# Designing a nanobody against an HPt domain

The target is a Sphingobacterium protein containing an HPt (histidine phosphotransfer) domain.

Target sequence: MIYQIIKPEIIQSAMMNNVEMIKQFLELYLLHTPLDFEKLTQAVSKKNKVDIAHYAHHIKPTMEYIGASEMRINFQELETLAKSDVLVEELEDTFTTIGKQFDLLMTELQSYLESLP

The site is helical, mixing exposed hydrophobic side chains with charged and polar ones. The binder is a nanobody, numbered sequentially along its chain rather than by an antibody scheme.

Starting sequence: QVQLVESGGGLVQAGGSLRLSCAASGRTSSIYLMGWFRQAPGKEREIVGAIYRVSGITYYADSVRGRVTISRDYAQNTVYLQMNSLKPEDTAVYYCAAGKRADYGREYEEGAYDYWGQGTQVTVSS

The two are predicted to dock like this:
């Protein structure tokens, strides 16, 4: 399987190549992480920069666990812009990029989980 | 398997509004794109709009831009199509569709969608 976002070798290493631990991690990630992203989406919709920075900061480290280094950088950029003087409209391109990456991420994690014995 | 059930169709006068719903059931955890298509009598089926289930990013066909809004309830696996300022030319069977991949830039293509509902009739009278 060729993935654009996740790096299975990072997930495997973190879980000591234990398939059951990997499955459990993926199931929890797939269950909870979209809910966190929904909070960020609502913050953007409400133009609430404090909450945008908060939820971007909250989600950002979870990208490391799955090897999504580019997404981590984009979440950091979103957090930085949200803390600056720019209008929320100036965050929209970064947020759209993250949203597209996040949709693909969920697709990849689901596919990876289904590939495991 | 994923099953899609549309509701909310019916007869409405021109200038009126309708809200269609599409409930997804079954193995919905693998669904990441949901779209609305319509087919008027004698015409090819065409995209109305789509929504990415997780991000909420939307796409709208030019013919309906500004008159429709697509939203979703992530937890309930439901997508909505709000149609306003309806015209007789909006009369069609409306289909809900779901895709297993986030296929950005291809929302208008039927091939981006793996599952289809039975359709619901919308009739706009003059």
């Amino acid at each position: 399987m060729i993935y654009q976002i996740i790096k299975p070798e990072i997930i495997q290493s973190a879980m000591m190549n234990n398939v059951e631990m990997i499955k459990q991690f993926l199931e929890l990630y797939l269950l909870h992480t979209p809910l966190d992203f929904e909070k960020l989406t609502q913050a953007v919709s409400k133009k609430n920069k404090v909450d945008i920075a908060h939820y971007a900061h909250h989600i950002k480290p979870t990208m490391e666990y799955i090897g999504a280094s580019e997404m981590r950088i984009n979440f950091q950029e979103l957090e930085t812009l949200a803390k600056s003087d720019v209008l929320v409209e100036e965050l929209e391109d970064t947020f759209t990029t993250i949203g597209k990456q996040f949709d693909l991420l969920m697709t990849e994690l689901q596919s990876y989980l289904e590939s495991l014995p | 398997q994923v099953q899609l059930v549309e509701s909310g169709g019916g007869l409405v006068q021109a200038g009126g509004s309708l809200r269609l719903s599409c409930a997804a059931s079954g193995r919905t955890s693998s669904i990441y794109l949901m779209g609305w298509f319509r087919q008027a009598p004698g015409k090819e089926r065409e995209i109305v709009g789509a929504i990415y289930r997780v991000s909420g990013i939307t796409y709208y066909a030019d013919s309906v831009r500004g008159r429709v809004t697509i939203s979703r309830d992530y937890a309930q696996n439901t997508v909505y199509l709000q149609m306003n300022s309806l015209k007789p030319e909006d009369t069609a069977v409306y289909y809900c569709a779901a895709g297993k991949r986030a296929d950005y830039g291809r929302e208008y293509e039927e091939g981006a969608y793996d599952y289809w509902g039975q359709g619901t009739q919308v009739t706009v009278s003059s």

Its three CDR loops gather around the target's Gly99 to Gln110, while its framework reaches the target's Pro34, Leu35 and Glu38. All structures and binding effects here are computed, not measured, and may be mistaken.

Each trial mutates the parent, the best design so far. Mutated residues always belong to the binder, and the residues they contact to the target.

## Trial 1

The variant has glutamine in place of Arg27, threonine in place of Ser55 and leucine in place of Tyr104. Ser55 (CDR2) and Tyr104 (CDR3) both hydrogen-bond to Asp103 and lie against Gly99 and target Lys100, respectively. Arg27 (CDR1) has no lasting contact.

The variant is predicted to lose much of its affinity. No reliable pose emerges. Leucine cannot replace tyrosine's hydrogen bond, and threonine's extra methyl may crowd the helix.

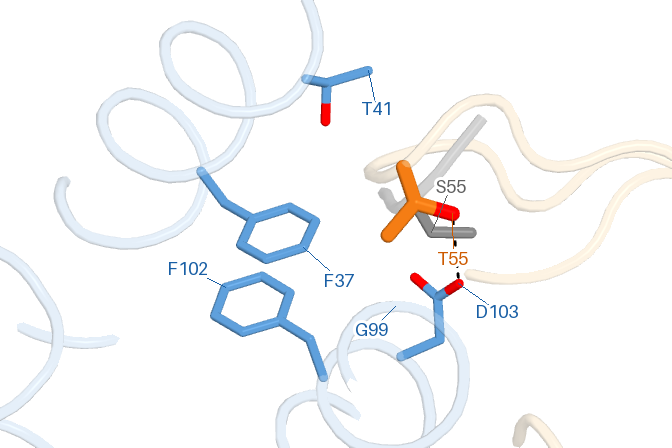
Threonine in place of Ser55 near target Gly99 and Asp103, with the old side chain gray, the new orange and the target blue. The close-ups each come from a single predicted structure, whose polar contacts are dashed; the text follows the consensus of the predictions, so the two can differ.

## Trial 2

Asparagine goes in place of Ser55, Asp103's partner, and arginine in place of Lys100 (CDR3), which grazes Thr107.

This is likely a far poorer binder than the parent. Its placement is uncertain. Arginine conserves the charge, so suspicion falls on asparagine, perhaps too large beside Gly99.

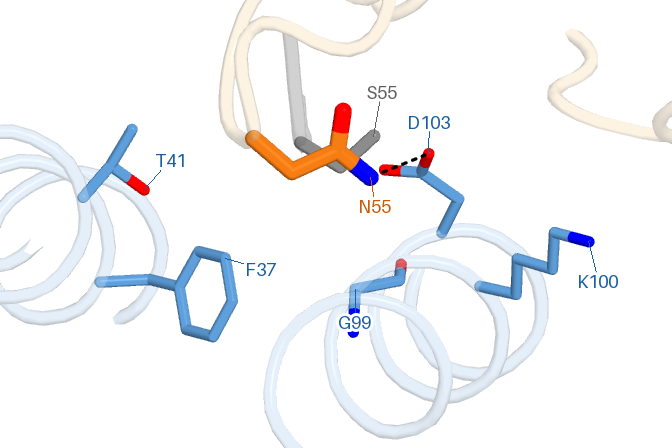
Asparagine in place of Ser55, with target Gly99 and Asp103.

## Trial 3

CDR1 receives glutamine in place of Arg27, aspartate in place of Ser30 and histidine in place of Tyr32. Arg27 is unengaged and Ser30 brushes Gln110. Tyr32 rests on Met106, Thr107 and Gln110 and hydrogen-bonds to the Met106 backbone.

In predicted binding, the advantage goes to the parent. Gln27 stays free, and Asp30 approaches the like-charged Glu114. His32 retains Met106 and Thr107 but loses Gln110 and the hydrogen bond, a plausible cost of its shorter reach.

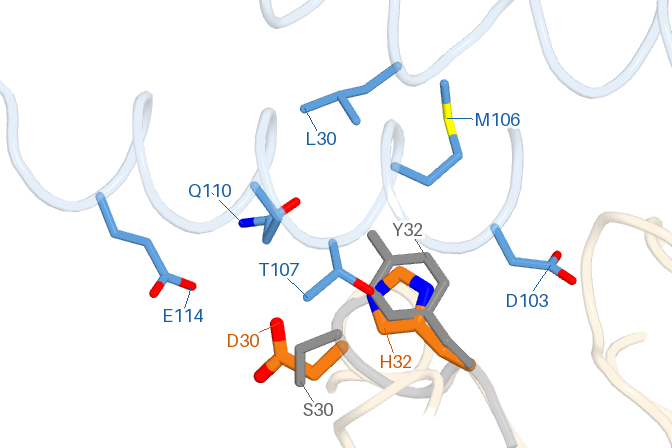
Histidine in place of Tyr32 and aspartate in place of Ser30, with target Met106, Gln110 and Glu114.

## Trial 4

Here we have tyrosine in place of the unengaged Arg27, leucine in place of Ile57 (CDR2), which covers Gly99, and leucine in place of Tyr104, which bonds to Asp103.

Predicted affinity is sharply reduced. No dependable complex forms in the model. This trial shares Leu104 with trial 1, which suggests that the tyrosine matters.

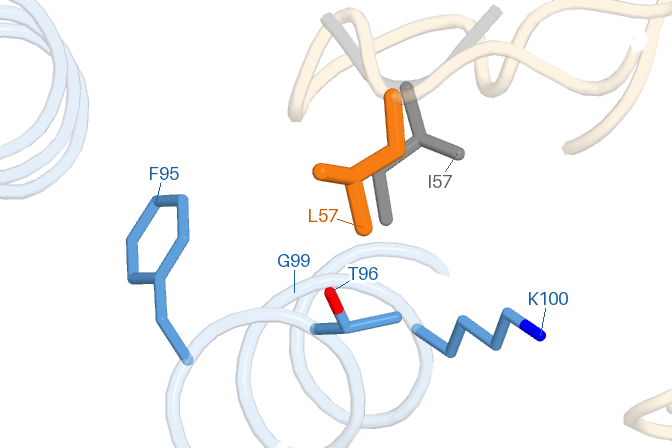
Leucine in place of Ile57, with target Thr96 and Gly99.

## Trial 5

The mutations are methionine in place of Ser29 (CDR1), proline in place of Tyr32 and isoleucine in place of Arg101 (CDR3). Ser29 skims Gln110, Arg101 skims Thr107, and Tyr32 covers both as well as Met106.

The set is a predicted loss for binding. Met29 reaches Leu30, but Pro32 only grazes Thr107 and Ile101 disengages. Ile57 leaves Gly99 and framework Arg72 loses its salt bridge to Glu38, so the whole binder may have shifted.

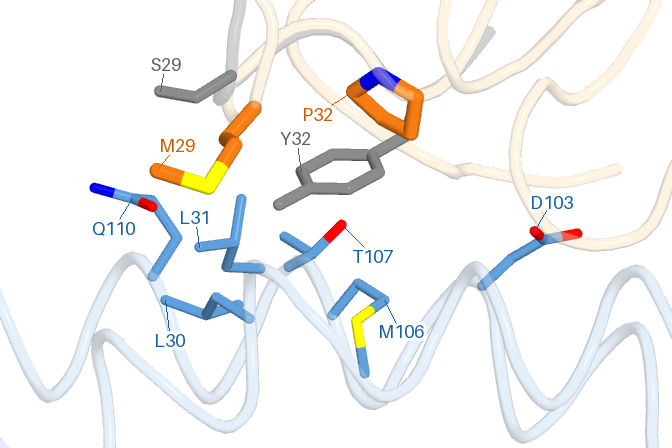
Proline in place of Tyr32 and methionine in place of Ser29, with target Leu30, Met106 and Thr107.

## Trial 6

We consider asparagine in place of the free Arg27, histidine in place of Tyr32, bonded to Met106, and glutamine in place of Ile57, over Gly99.

The variant is expected to lose affinity. Asn27 finds no steady partner, while Gln57 meets Thr96 and hydrogen-bonds to its backbone. That apparently fails to offset His32 again losing Gln110 and the Met106 bond.

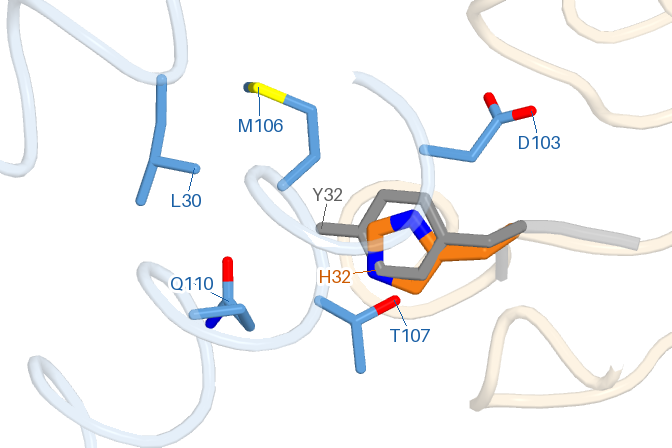
Histidine in place of Tyr32, with target Met106, Thr107 and Gln110.

## Trial 7

This variant carries tryptophan in place of Ser29, arginine in place of Lys100 and leucine in place of Tyr108 (CDR3). Ser29 and Lys100 lightly touch Gln110 and Thr107, respectively; Tyr108 has no stable partner.

It is likely a better binder than the parent, and all three mutations carry forward. The new residues make the same marginal contacts, leaving the gain unexplained. Arg100's presence here does strengthen the case against Asn55 in trial 2.

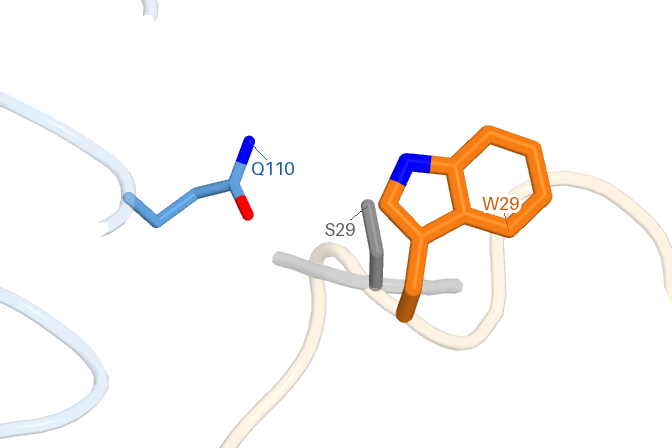
Tryptophan in place of Ser29, with target Gln110.

## Trial 8

Leucine goes in place of Arg27, isoleucine in place of Tyr32 and tyrosine in place of Ser55. Arg27 now brushes Glu114, Tyr32 lies along Met106, Thr107 and Gln110, and Ser55 holds Asp103.

The parent has a large predicted advantage. The variant cannot be placed reliably, perhaps because an aromatic ring does not fit where serine meets the helix.

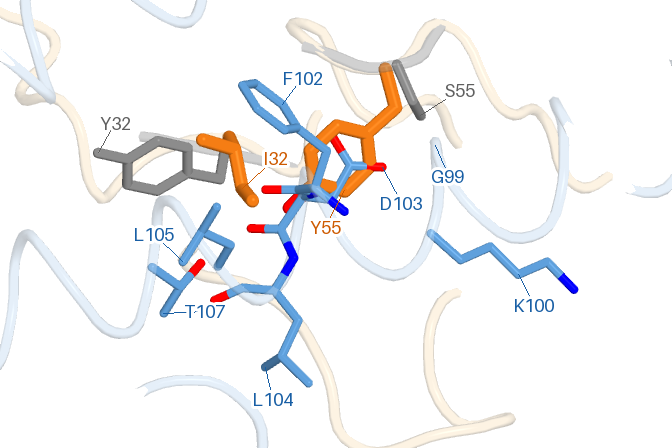
Tyrosine in place of Ser55 and isoleucine in place of Tyr32, overlaid on the parent's pose near target Gly99, Asp103 and Thr107.

## Trial 9

The changes are tryptophan in place of Tyr32, leucine in place of Ile57 and tryptophan in place of Tyr104. Tyr32 covers the Met106 patch, Ile57 meets Gly99 and target Lys100, and Tyr104 bonds to Asp103.

Modelled affinity is greatly reduced. No convincing pose remains. Either bulkier ring could crowd the interface, though Leu57, shared with trial 4, may also contribute.

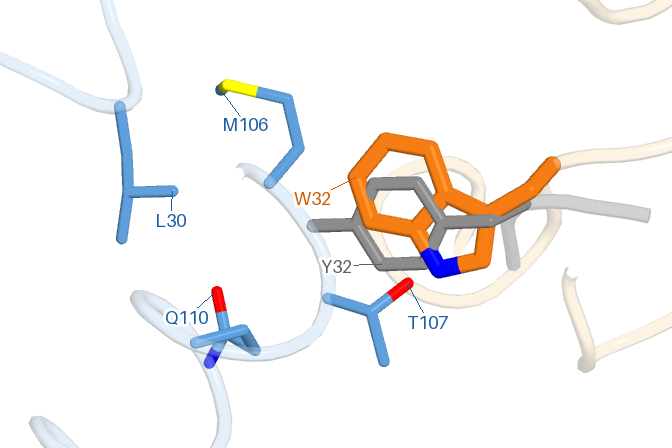
Tryptophan in place of Tyr32, with target Met106, Thr107 and Gln110.

## Trial 10

The variant has glutamine in place of Trp29, which grazes Gln110, and arginine in place of Glu109 (CDR3), which has no steady contact.

The pair is a predicted gain for binding, and both carry forward. Gln29 still only grazes Gln110 and Arg109 stays unengaged, so contacts offer no explanation. Reversing the charge might suit this acidic site at long range.

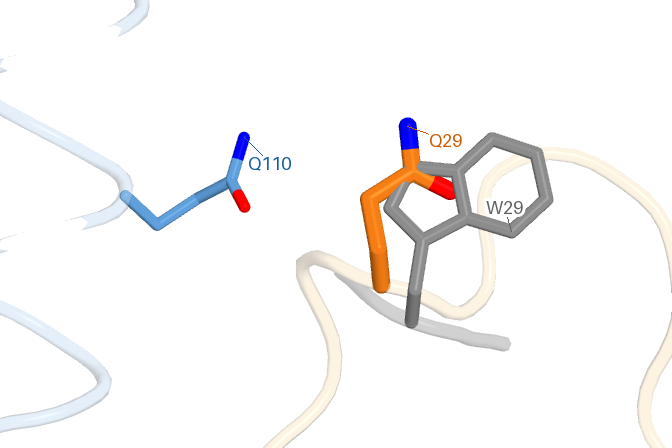
Glutamine in place of Trp29, with target Gln110.

## Trial 11

Threonine goes in place of Tyr32, which lies on Met106, Thr107 and Gln110 and bonds to the Met106 backbone. Glycine goes in place of the unengaged Arg53 (CDR2).

The variant is predicted to lose affinity. Thr32 touches its neighbors only lightly, and Gly53 brushes Asp103. Binder Val54 leaves Met106 for Phe37 and a backbone hydrogen bond to Asp103, while Ile57 gains target Lys100. These additions seemingly fall short of replacing the ring's packing.

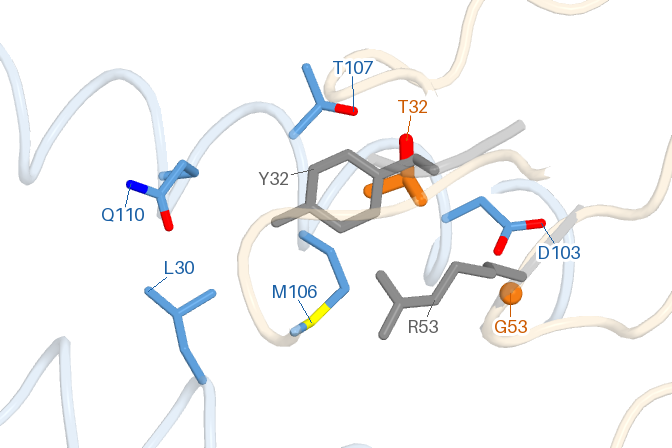
Threonine in place of Tyr32 and glycine in place of Arg53, with target Asp103, Met106 and Thr107.

## Trial 12

Now we have tryptophan in place of Gln29, threonine in place of Tyr32 and lysine in place of Arg101. Gln29 skims Gln110, Arg101 skims Thr107, and Tyr32 occupies the Met106 patch.

This is likely a better binder than the parent, and all three carry forward. Thr32 again makes only light contact, but Trp29 now nestles against Leu30, Gln110 and Leu113, its backbone hydrogen-bonding to Gln110. Lys101 settles on Thr107, and binder Val54, Ile57 and Ala102 gain Phe37, Lys100 and Leu104, respectively.

Trp29 made little contact alongside Tyr32 in trial 7. Shrinking residue 32 may let its indole reach the leucines, although Lys101's share cannot be separated.

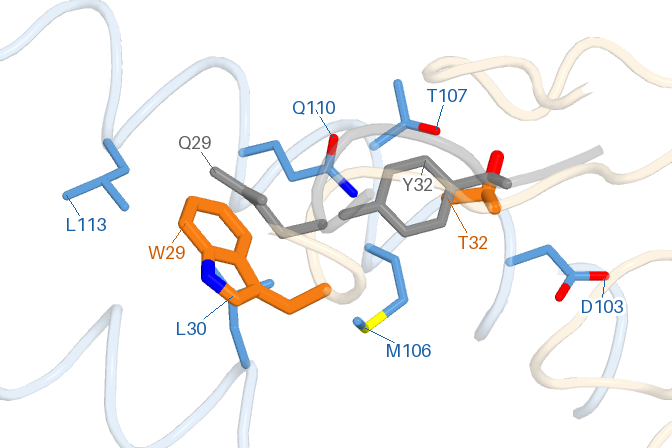
Threonine in place of Tyr32 and tryptophan in place of Gln29, with target Leu30, Gln110 and Leu113.

## Trial 13

The variant carries glutamine in place of Trp29, arginine in place of Ser30 and arginine in place of Lys101. Trp29 covers the leucine patch, Ser30 brushes Gln110 and Lys101 rests on Thr107.

Predicted binding strongly favors the parent. Arg101 keeps Thr107, and Arg30 meets Gln110 and forms a salt bridge with Glu114. However, binder Arg100 loses its own bridge to Glu114, Ala102 leaves Leu104, and Gln29 misses the leucines. Glutamine served in trial 10, so the indole probably matters once Tyr32 is gone.

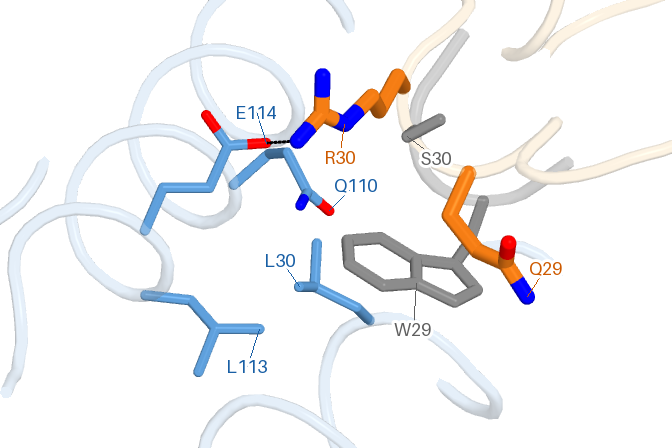
Glutamine in place of Trp29 and arginine in place of Ser30, with target Leu30, Leu113 and Glu114.

## Trial 14

Phenylalanine goes in place of Ser30, beside Gln110; arginine in place of Tyr52 (CDR2), which leans on Asp103; and phenylalanine in place of the unengaged Glu110 (CDR3).

Computed affinity is heavily reduced. The pose is unresolved. Arginine could pair with aspartate in principle, but may replace the flat ring poorly; the phenylalanines are also suspects.

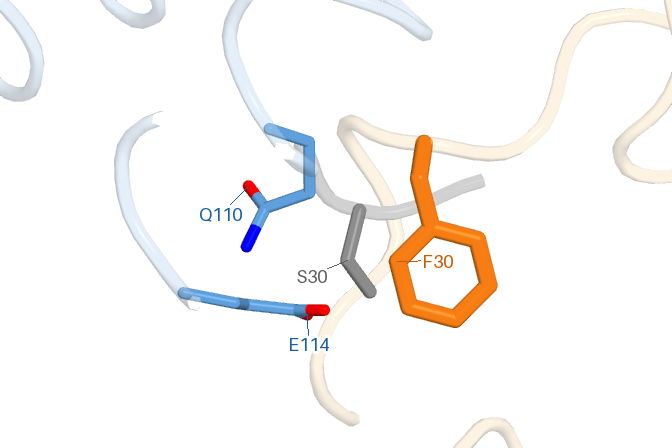
Phenylalanine in place of Ser30, with target Gln110 and Glu114.

## Trial 15

The mutations are leucine in place of Ser30, glycine in place of Thr32 and lysine in place of Tyr104. The first two old residues make glancing contacts, while Tyr104 lies on target Lys100 and bonds to Asp103.

Together they are a predicted loss for binding. Binder Leu30 merely skims Gln110, Gly32 and Lys104 disengage, and Ala102 loses Leu104. Lysine makes no salt bridge to Asp103, possibly because target Lys100 repels it.

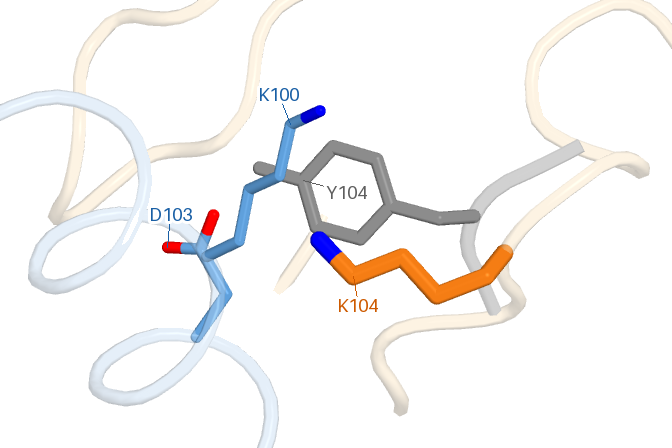
Lysine in place of Tyr104, with target Lys100 and Asp103.

## Trial 16

We consider threonine in place of Ser55, Asp103's partner, and alanine in place of Lys101, which rests on Thr107.

The variant is expected to lose much of its affinity. As in trial 1, Thr55 comes with no trustworthy pose. Keeping a hydroxyl is apparently insufficient, though shortening Lys101 may also hurt.

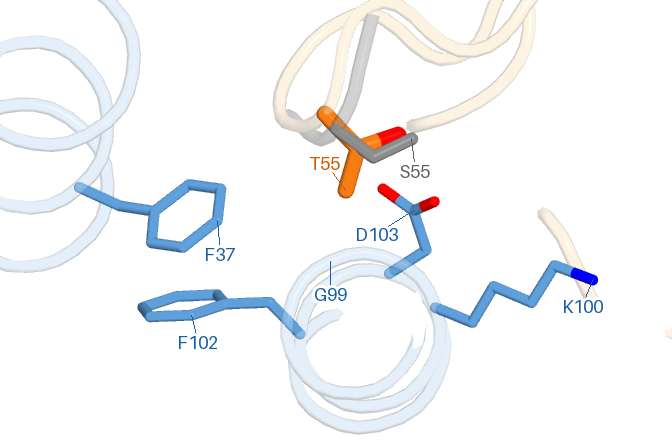
Threonine in place of Ser55, overlaid on the parent's pose near target Gly99, Phe102 and Asp103.

## Trial 17

Aspartate goes in place of Ser30, which brushes Gln110, and valine in place of Thr32, which skims Asp103, Met106, Thr107 and Gln110.

This binder is likely on par with the parent, which is retained. Val32 sits against Asp103, Asp30 again approaches Glu114, and Ala102 loses Leu104. Valine's resemblance to threonine probably preserves the fit, and any charge repulsion seems small or offset.

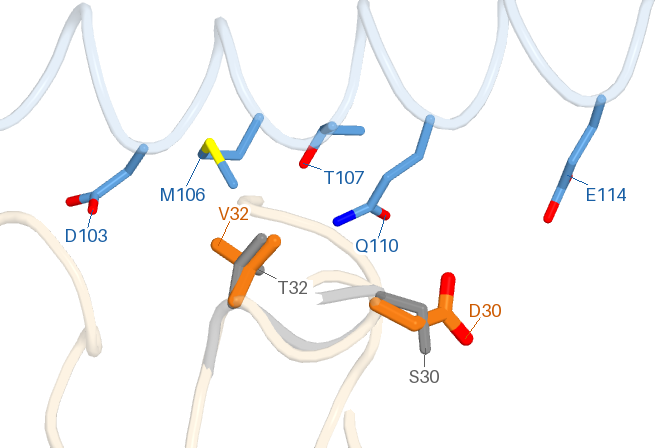
Valine in place of Thr32 and aspartate in place of Ser30, with target Asp103 and Glu114.

## Trial 18

CDR3 receives arginine in place of Ala102 and tryptophan in place of Tyr104, Asp103's partner. Ala102 tucks against Asp103 and Leu104, its backbone hydrogen-bonding to Thr107.

The predicted advantage lies heavily with the parent. The variant finds no reliable pose, plausibly because both replacements are too large for this close-fitting region.

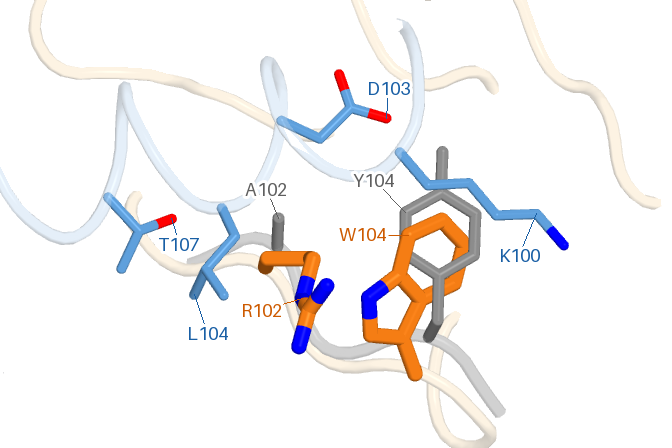
Arginine in place of Ala102 and tryptophan in place of Tyr104, with target Asp103, Leu104 and Thr107.

## The resulting design

The best design is that of trial 12, predicted to bind far better than the start, with a confidently modelled interface. It differs from the start at Trp29, Thr32, Arg100, Lys101, Leu108 and Arg109.

Final sequence: QVQLVESGGGLVQAGGSLRLSCAASGRTWSITLMGWFRQAPGKEREIVGAIYRVSGITYYADSVRGRVTISRDYAQNTVYLQMNSLKPEDTAVYYCAAGRKADYGRELREGAYDYWGQGTQVTVSS

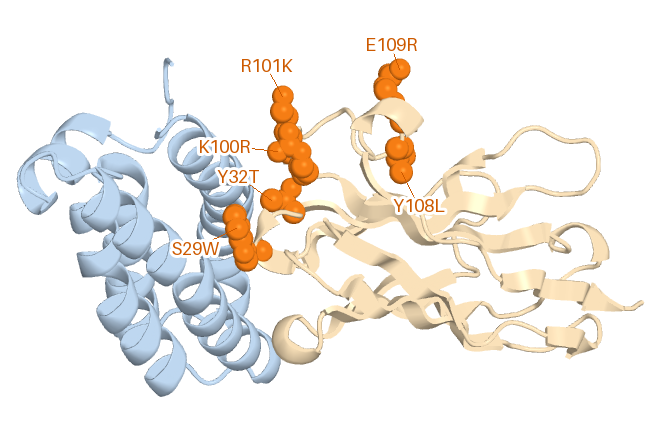
The final complex, with the target pale blue, the binder pale orange and side chains that differ from the start as orange spheres.

## What this target wants

The predictions favor a close fit around target Asp103: a small hydroxyl-bearing serine at binder position 55, tyrosines at 52 and 104, and a compact alanine at 102. Every variant altering these fares worse, although none changes one alone.

The target's hydrophobic patches suit nonpolar partners: Trp29 on Leu30 and Leu113, Val54 on Phe37 and Phe102, and Tyr74 on Pro34 and Leu35. Trp29 engages when residue 32 is small, such as threonine or valine. Binder Arg72 and Arg100 supply positive charge for Glu38 and Glu114, while Lys101 rests on Thr107 and Ile57 on target Lys100.

The predictions argue against enlarging binder residues 55 or 102, replacing Tyr104, giving up Tyr32 without Trp29, or adding a salt bridge that merely displaces an existing one.